The target is a PadR family transcriptional regulator from Anaerolineales.

Target sequence: MNIKGSLPLLLLHTLSLGPSHGYGIAKEIKRKSQGVLAFSEGTIYPMLHDLENQGLIAAFEEEVKGRTRRYYRLTNAGQKALEKEQQNWQQFTLGVNRVLGEAS

Starting binder sequence: SELEWYLFILKEFYDDFPDKLDDALEDGDDVEEVEEIVRNFFEDFESTFVRFLESVDPEDKEELERAYRKQYDKALEYLRKFLKKYDAANS

Modelled complex:
């Protein structure tokens, strides 16, 4: 799994903690990864579109500071996909660590 | 449609920009950090627009260009107002 391949997992996880927009998601990923993972909005928004088309997230609008902002939330299908992808990631990292001679 | 999706993303880029600048002011970012945020925003915005322009149907290119220019100009206007606030807060 390459770094771009992990982006759907990170988007779904971030949205499981609460609705957000693209910048908010990018900011939270960067904060939690202590700057290691920084994704541009140009990368994040197309992936959000793809996840929405798959029915894994849904959009809604909210007024913030007098502006209408589009937010995303995780759907029930999205929660199930997140759980599966978390399991896949855990198995992948375990396998990699075993090859590298590290404790899981 | 593909055009509608592209127009939507370009608007979201603009809508994110005030939040980025407000965070920079709140976080106490220095001039160099603010300049980097602004540079990265416009570079990402332009590169995204170029990708969309290359992909969209030929008859939709003019509308996409107009939308990009509109949001770009709004971002510049917000930036000018922000810089006045930033200078006042750091003078």
């Amino acid at each position: 799994m390459n770094i771009k391949g992990s982006l759907p997992l990170l988007l779904l996880h971030t949205l499981s903690l609460g609705p957000s927009h693209g910048y908010g998601i990018a900011k939270e990923i960067k904060r939690k990864s202590q700057g290691v993972l920084a994704f541009s909005e140009g990368t994040i928004y197309p992936m959000l579109h793809d996840l929405e088309n798959q029915g894994l997230i849904a959009a809604f609008e909210e007024e913030v500071k007098g502006r209408t902002r589009r937010y995303y939330r995780l759907t029930n299908a999205g929660q199930k996909a997140l759980e599966k992808e978390q399991q896949n990631w855990q198995q992948f990292t375990l396998g990699v660590n075993r090859v590298l001679g590290e404790a899981s | 449609s593909e055009l509608e999706w592209y127009l939507f993303i370009l608007k979201e880029f603009y809508d994110d920009f005030p939040d980025k600048l407000d965070d920079a002011l709140e976080d106490g970012d220095d001039v160099e950090e603010v300049e980097e945020i602004v540079r990265n925003f416009f570079e990402d915005f332009e590169s995204t627009f170029v990708r969309f322009l290359e992909s969209v149907d030929p008859e939709d290119k003019e509308e996409l260009e107009r939308a990009y220019r509109k949001q770009y100009d709004k971002a510049l206007e917000y930036l000018r107002k922000f810089l006045k606030k930033y200078d006042a807060a750091n003078s």

All structures and changes in binding described here are predicted rather than measured.

The first variant combines E12T and D44E, and the predicted effect on binding is unfavorable. On binder helix 1, threonine still rests against target Y45 but gives up E12's salt bridge to target R69. On helix 2, D44 hydrogen-bonds to target S40 and the backbone of E41 and G42, whereas the longer glutamate only grazes them. The binder also shifts, and either substitution could be responsible. The starting design stays.

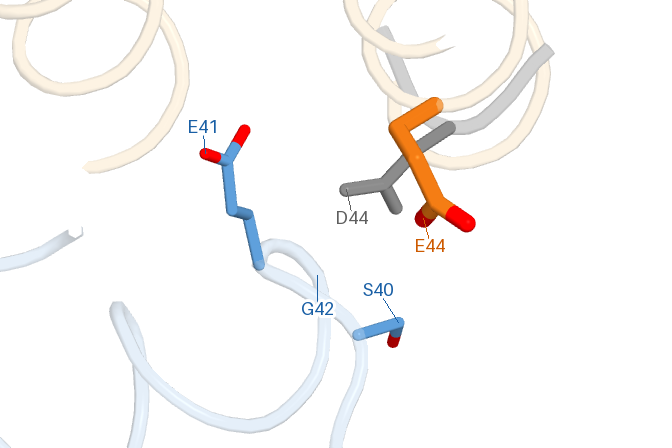
D44E beside target S40, E41 and G42, with the old side chain gray, the new one orange and target residues blue. Throughout, dashed lines are the polar contacts of just the one model drawn; the text goes by what most predictions agree on, which may be fewer bonds.

One would expect the D16N variant to bind more tightly than the starting design. The aspartate, on helix 1, forms a salt bridge with target R69 but sits close to the negative charge of target E41. Asparagine stays against target Y23 and hydrogen-bonds to Y45 and R69, so relief from repulsion probably outweighs the lost salt bridge. D16N is carried forward.

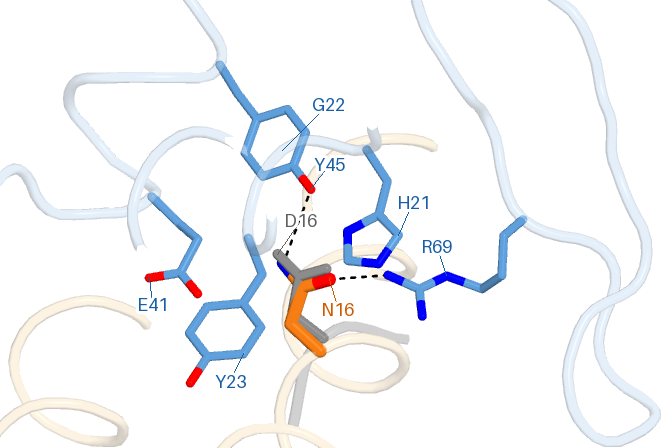
D16N among target Y23, E41, Y45 and R69.

The variant with I9K and Y14K is predicted to lower affinity sharply. Binder I9 lies against target Y45, while Y14 only brushes target R67; with both lysines, the binder cannot be placed reliably. Putting a charge into the hydrophobic contact at position 9 is a plausible cause, though the substitutions are not separated. Neither is kept.

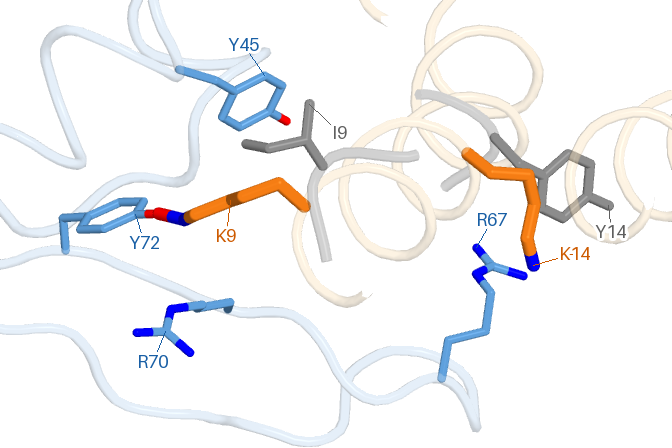
I9K and Y14K with target Y45, R67, R70 and Y72.

For D19N, the computed effect on binding is strongly unfavorable. Binder D19 touches target Y23 and forms salt bridges with K65 and R69. Asparagine instead hydrogen-bonds to target R67 and leans on R69, while the binder shifts and its E12 trades target R69 for R70. This basic patch appears to need a negative charge to hold the helix in register, and D19 stays.

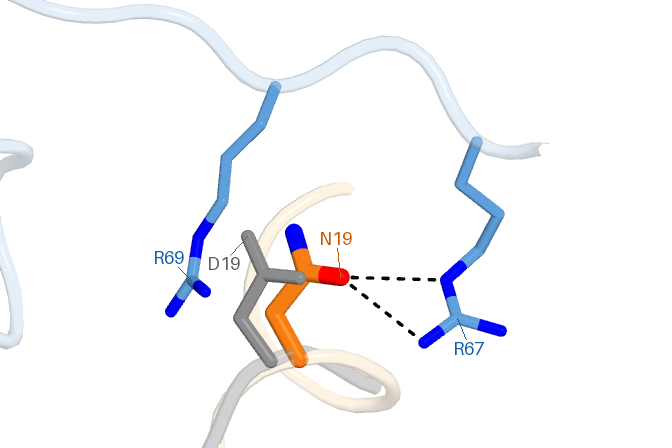
D19N near target R67 and R69, with the old binder superimposed on the new pose.

With N16E and D44E, one would expect much weaker binding than with the best design so far. Binder N16 hydrogen-bonds to target Y45 and R69, and D44 to target S40, E41 and G42, but the variant has no dependable binding position. It restores a charge near target E41 and lengthens both side chains, and either change may disturb these polar contacts. Both substitutions are dropped.

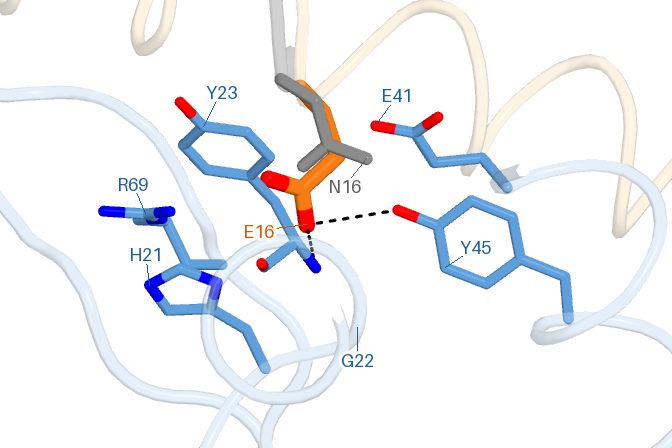
N16E among target Y23, E41, Y45 and R69.

Variant E12Q is modelled as affinity-lowering. Glutamine remains against target Y45 but loses the hydrogen bond to it, along with the salt bridge to target R69. Binder D15 also loses its salt bridge to target R67. Since glutamine is about the size of glutamate, the missing charge is the likely cause, consistent with the earlier variant containing E12T. E12 is retained.

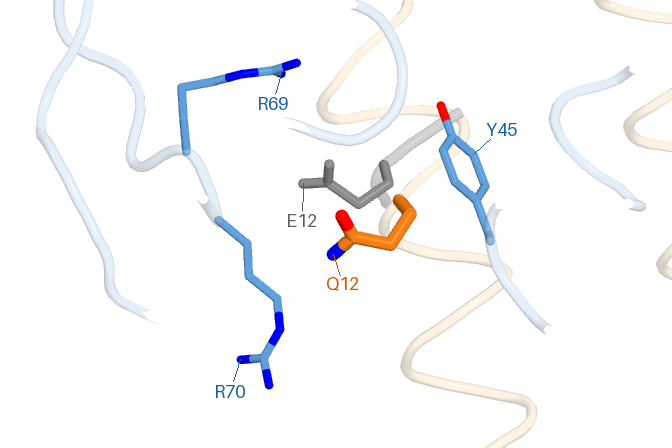
E12Q with target Y45, R69 and R70.

Taken together, F13Y and P18I are predicted to be favorable for binding. Tyrosine lies against target E41 as phenylalanine did, while isoleucine packs against target R67, which proline scarcely reached. Removing a proline may also steady helix 1. Binder K11 gains a hydrogen bond to the backbone of target T68, and D15 gains interactions with target R67 and R69, although binder D44 loses some of its hold. The credit cannot be divided, and both substitutions are carried forward.

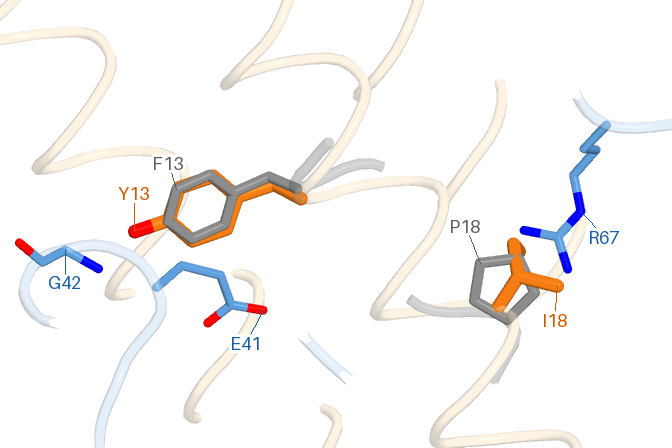
F13Y and P18I with target E41, G42 and R67.

One would expect the variant with F8Y and Y13R to bind about as tightly as the best design so far. Binder Y8 keeps the packing against target Y45 and R70 and adds a hydrogen bond to Y72. Binder R13 replaces packing on target E41 with a salt bridge. These polar contacts may only repay the cost of shedding water, and neither substitution is adopted.

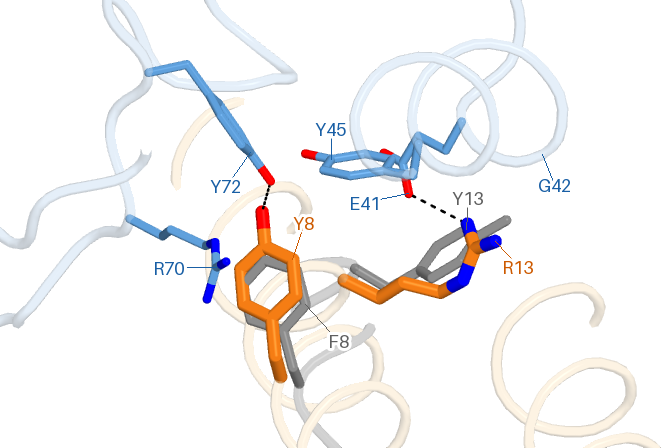
F8Y and Y13R with target E41, Y45, R70 and Y72.

Variant D23S is predicted to reduce affinity. Binder D23, far along helix 1, hydrogen-bonds to target Y23 and forms a salt bridge with K27. Serine offers only a hydrogen bond to that lysine, presumably lacking the reach and charge to serve both partners. D23 stays.

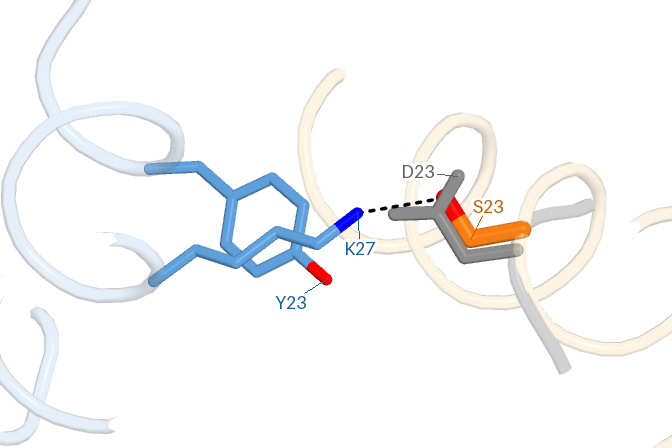
D23S beside target Y23 and K27.

For E63A, the predicted effect on binding is neutral. The position is on binder helix 3, and neither glutamate nor alanine makes lasting contact with the target, which fits the result. The substitution is not carried forward.

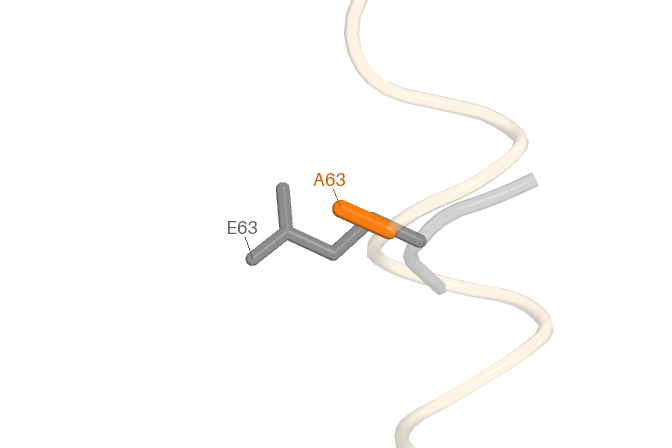
E63A, with no target residue near enough to be drawn.

Combining W5H and K11L is expected to give much weaker binding than the best design so far. Binder W5 spans target Y45 and H49, while the smaller histidine reaches only H49. Leucine has no side-chain donor to replace K11's hydrogen bond to the backbone of target T68. Either loss could matter, and the variant is set aside.

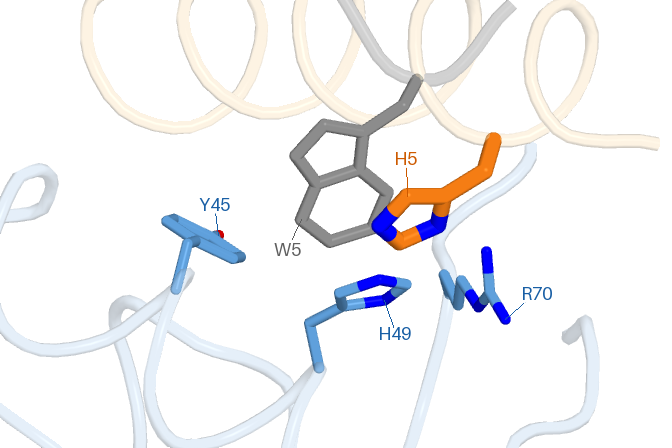
W5H with target Y45, H49 and R70.

The variant with F8I and E54K is modelled as affinity-preserving. Isoleucine keeps the contact with target R70 but loses that with Y45, and binder position 54, on helix 2, has no persistent target contact before or after. An aromatic ring at position 8 therefore seems dispensable. The best design so far is unchanged.

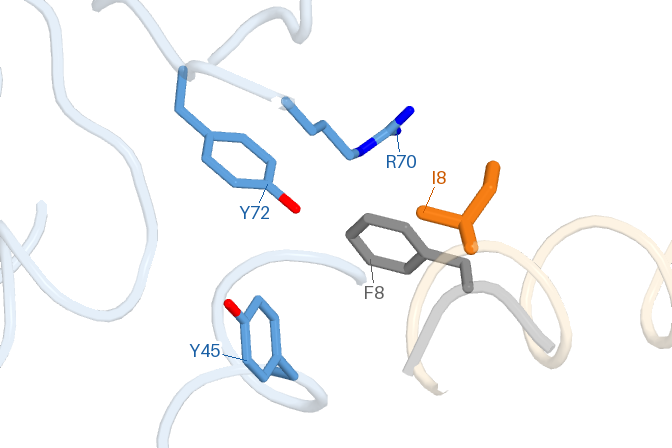
F8I with target Y45, R70 and Y72.

For K11E with N16D, the binding prediction is unfavorable. Glutamate cannot donate the lysine's hydrogen bond to the backbone of target T68. Aspartate regains the salt bridge to target R69, but puts a like charge beside target E41, to which N16 hydrogen-bonds in the best design so far. This agrees with the earlier preference for asparagine, though K11E may contribute. Neither is kept.

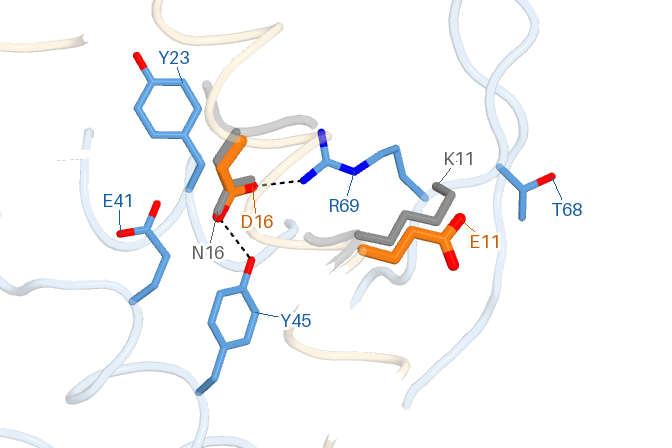
N16D and K11E with target Y23, E41, Y45, T68 and R69.

One would expect I9W with Y13K to bind more weakly than the best design so far. Tryptophan still contacts target Y45, and lysine exchanges the tyrosine's packing on target E41 for a salt bridge. The contacts alone do not explain the decline, and the binder keeps I9 and Y13.

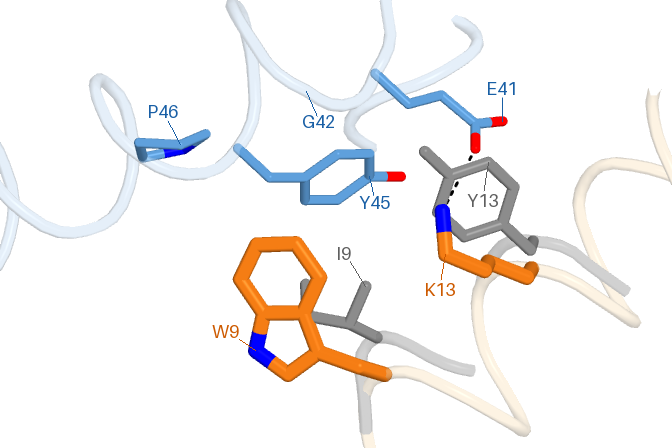
I9W and Y13K with target E41, G42, Y45 and P46.

The variant with F8D and E62A is predicted to enhance affinity. Aspartate replaces the ring's packing on target Y45 and R70 with a salt bridge to R70, despite the nearby negative charge of target E61. Binder E2 and W5 gain hydrogen bonds to target H49, and binder E12 leaves target Y45 and bonds to the backbone of R70. Binder position 62 has no stable target contact in either form, so F8D is the likelier contributor, though it is not tested alone. Both are carried forward.

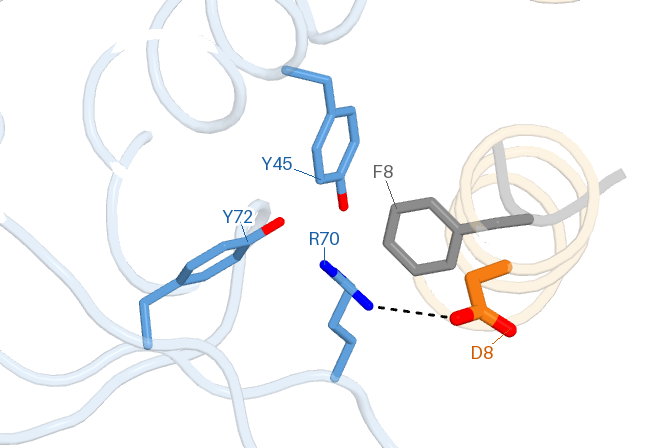
F8D with target Y45, R70 and Y72.

The computed effect of I9L with K11L on binding is strongly unfavorable. Binder L9 touches target Y45 as isoleucine did, but L11 loses the hydrogen bond to the backbone of target T68. The bonds from binder E2 and W5 to target H49 also disappear. Both variants containing K11L fare badly, which points toward the lysine without clearing I9L. Neither substitution is kept.

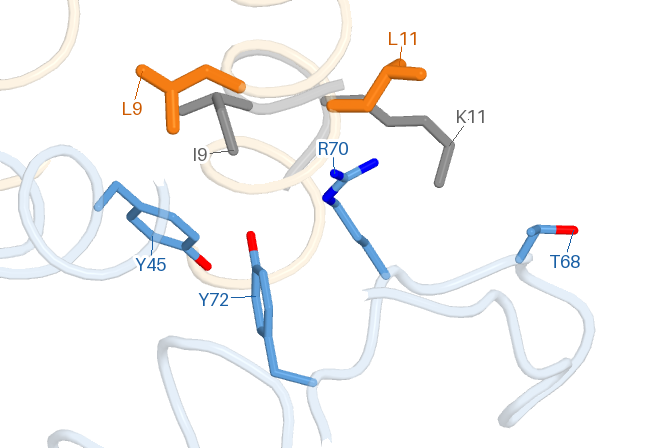
I9L and K11L with target Y45, T68, R70 and Y72.

With E2F and K11R, binding is expected to be weaker than for the best design so far. Phenylalanine packs against target H49 where glutamate made a hydrogen bond, while arginine preserves the bond to the backbone of target T68. The lost polar contact may be the cost, although the bulkier arginine could also fit less well. Both are dropped.

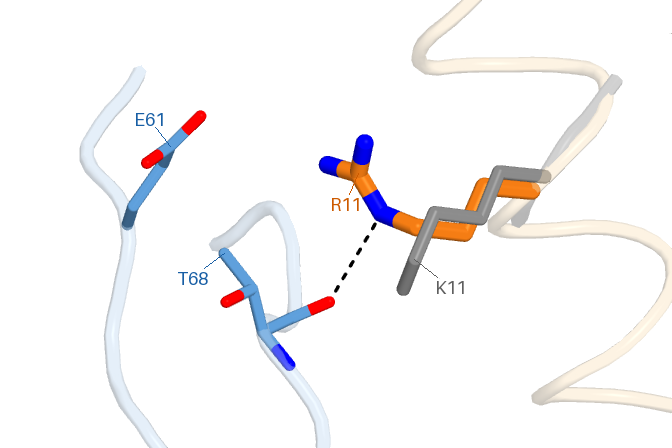
K11R near target E61 and T68.

The variant with D8E and I9A is predicted to lower affinity greatly. Glutamate touches target R70 without the aspartate's salt bridge, yet remains near the like charge of target E61. Alanine loses steady contact with target Y45, and binder D44 loses its hydrogen bonds to the backbone of target E41 and G42. Either substitution could account for the drop, and neither is adopted.

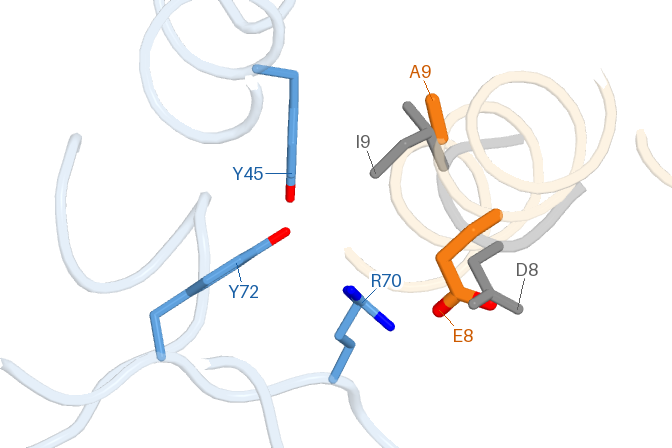
D8E and I9A with target Y45, R70 and Y72.

The best design overall carries F8D, F13Y, D16N, P18I and E62A. It is predicted to bind far better than the starting design, with a confidently modelled interface.

Final binder sequence: SELEWYLDILKEYYDNFIDKLDDALEDGDDVEEVEEIVRNFFEDFESTFVRFLESVDPEDKAELERAYRKQYDKALEYLRKFLKKYDAANS

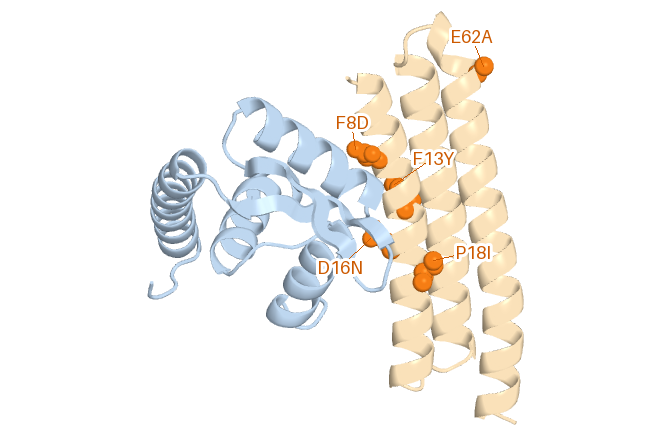
The final complex, with the target pale blue, the binder pale orange and side chains that differ from the start as orange spheres.

The predictions favor a binder whose first helix presents acidic side chains to the target's basic residues: D8 to target R70, E12 to R69, D15 to R67, D19 to R67 and R69, and D23 to K27. Single substitutions support the charges at binder positions 12, 23 and especially 19. Position 16 is the exception, where a neutral amide is preferred, probably because target E41 is so close. Binder K20 meets that glutamate with a positive charge.

The favored packing puts binder W5 against target Y45 and H49, I9 against Y45, Y13 against E41 and Y45, and I18 against R67. Hydrogen bonds run from binder E2 to target H49, from K11 to the backbone of target T68, and from D44 and R51 on helix 2 to the target backbone around G42. Where these positions are varied, the evidence comes from paired substitutions and is less certain.

The changes to avoid, by these predictions, are neutralizing binder E12, D19 or D23 and putting an acid at position 16. More tentatively, they include shrinking W5, replacing I9 or K11, and lengthening the aspartates at positions 8 and 44.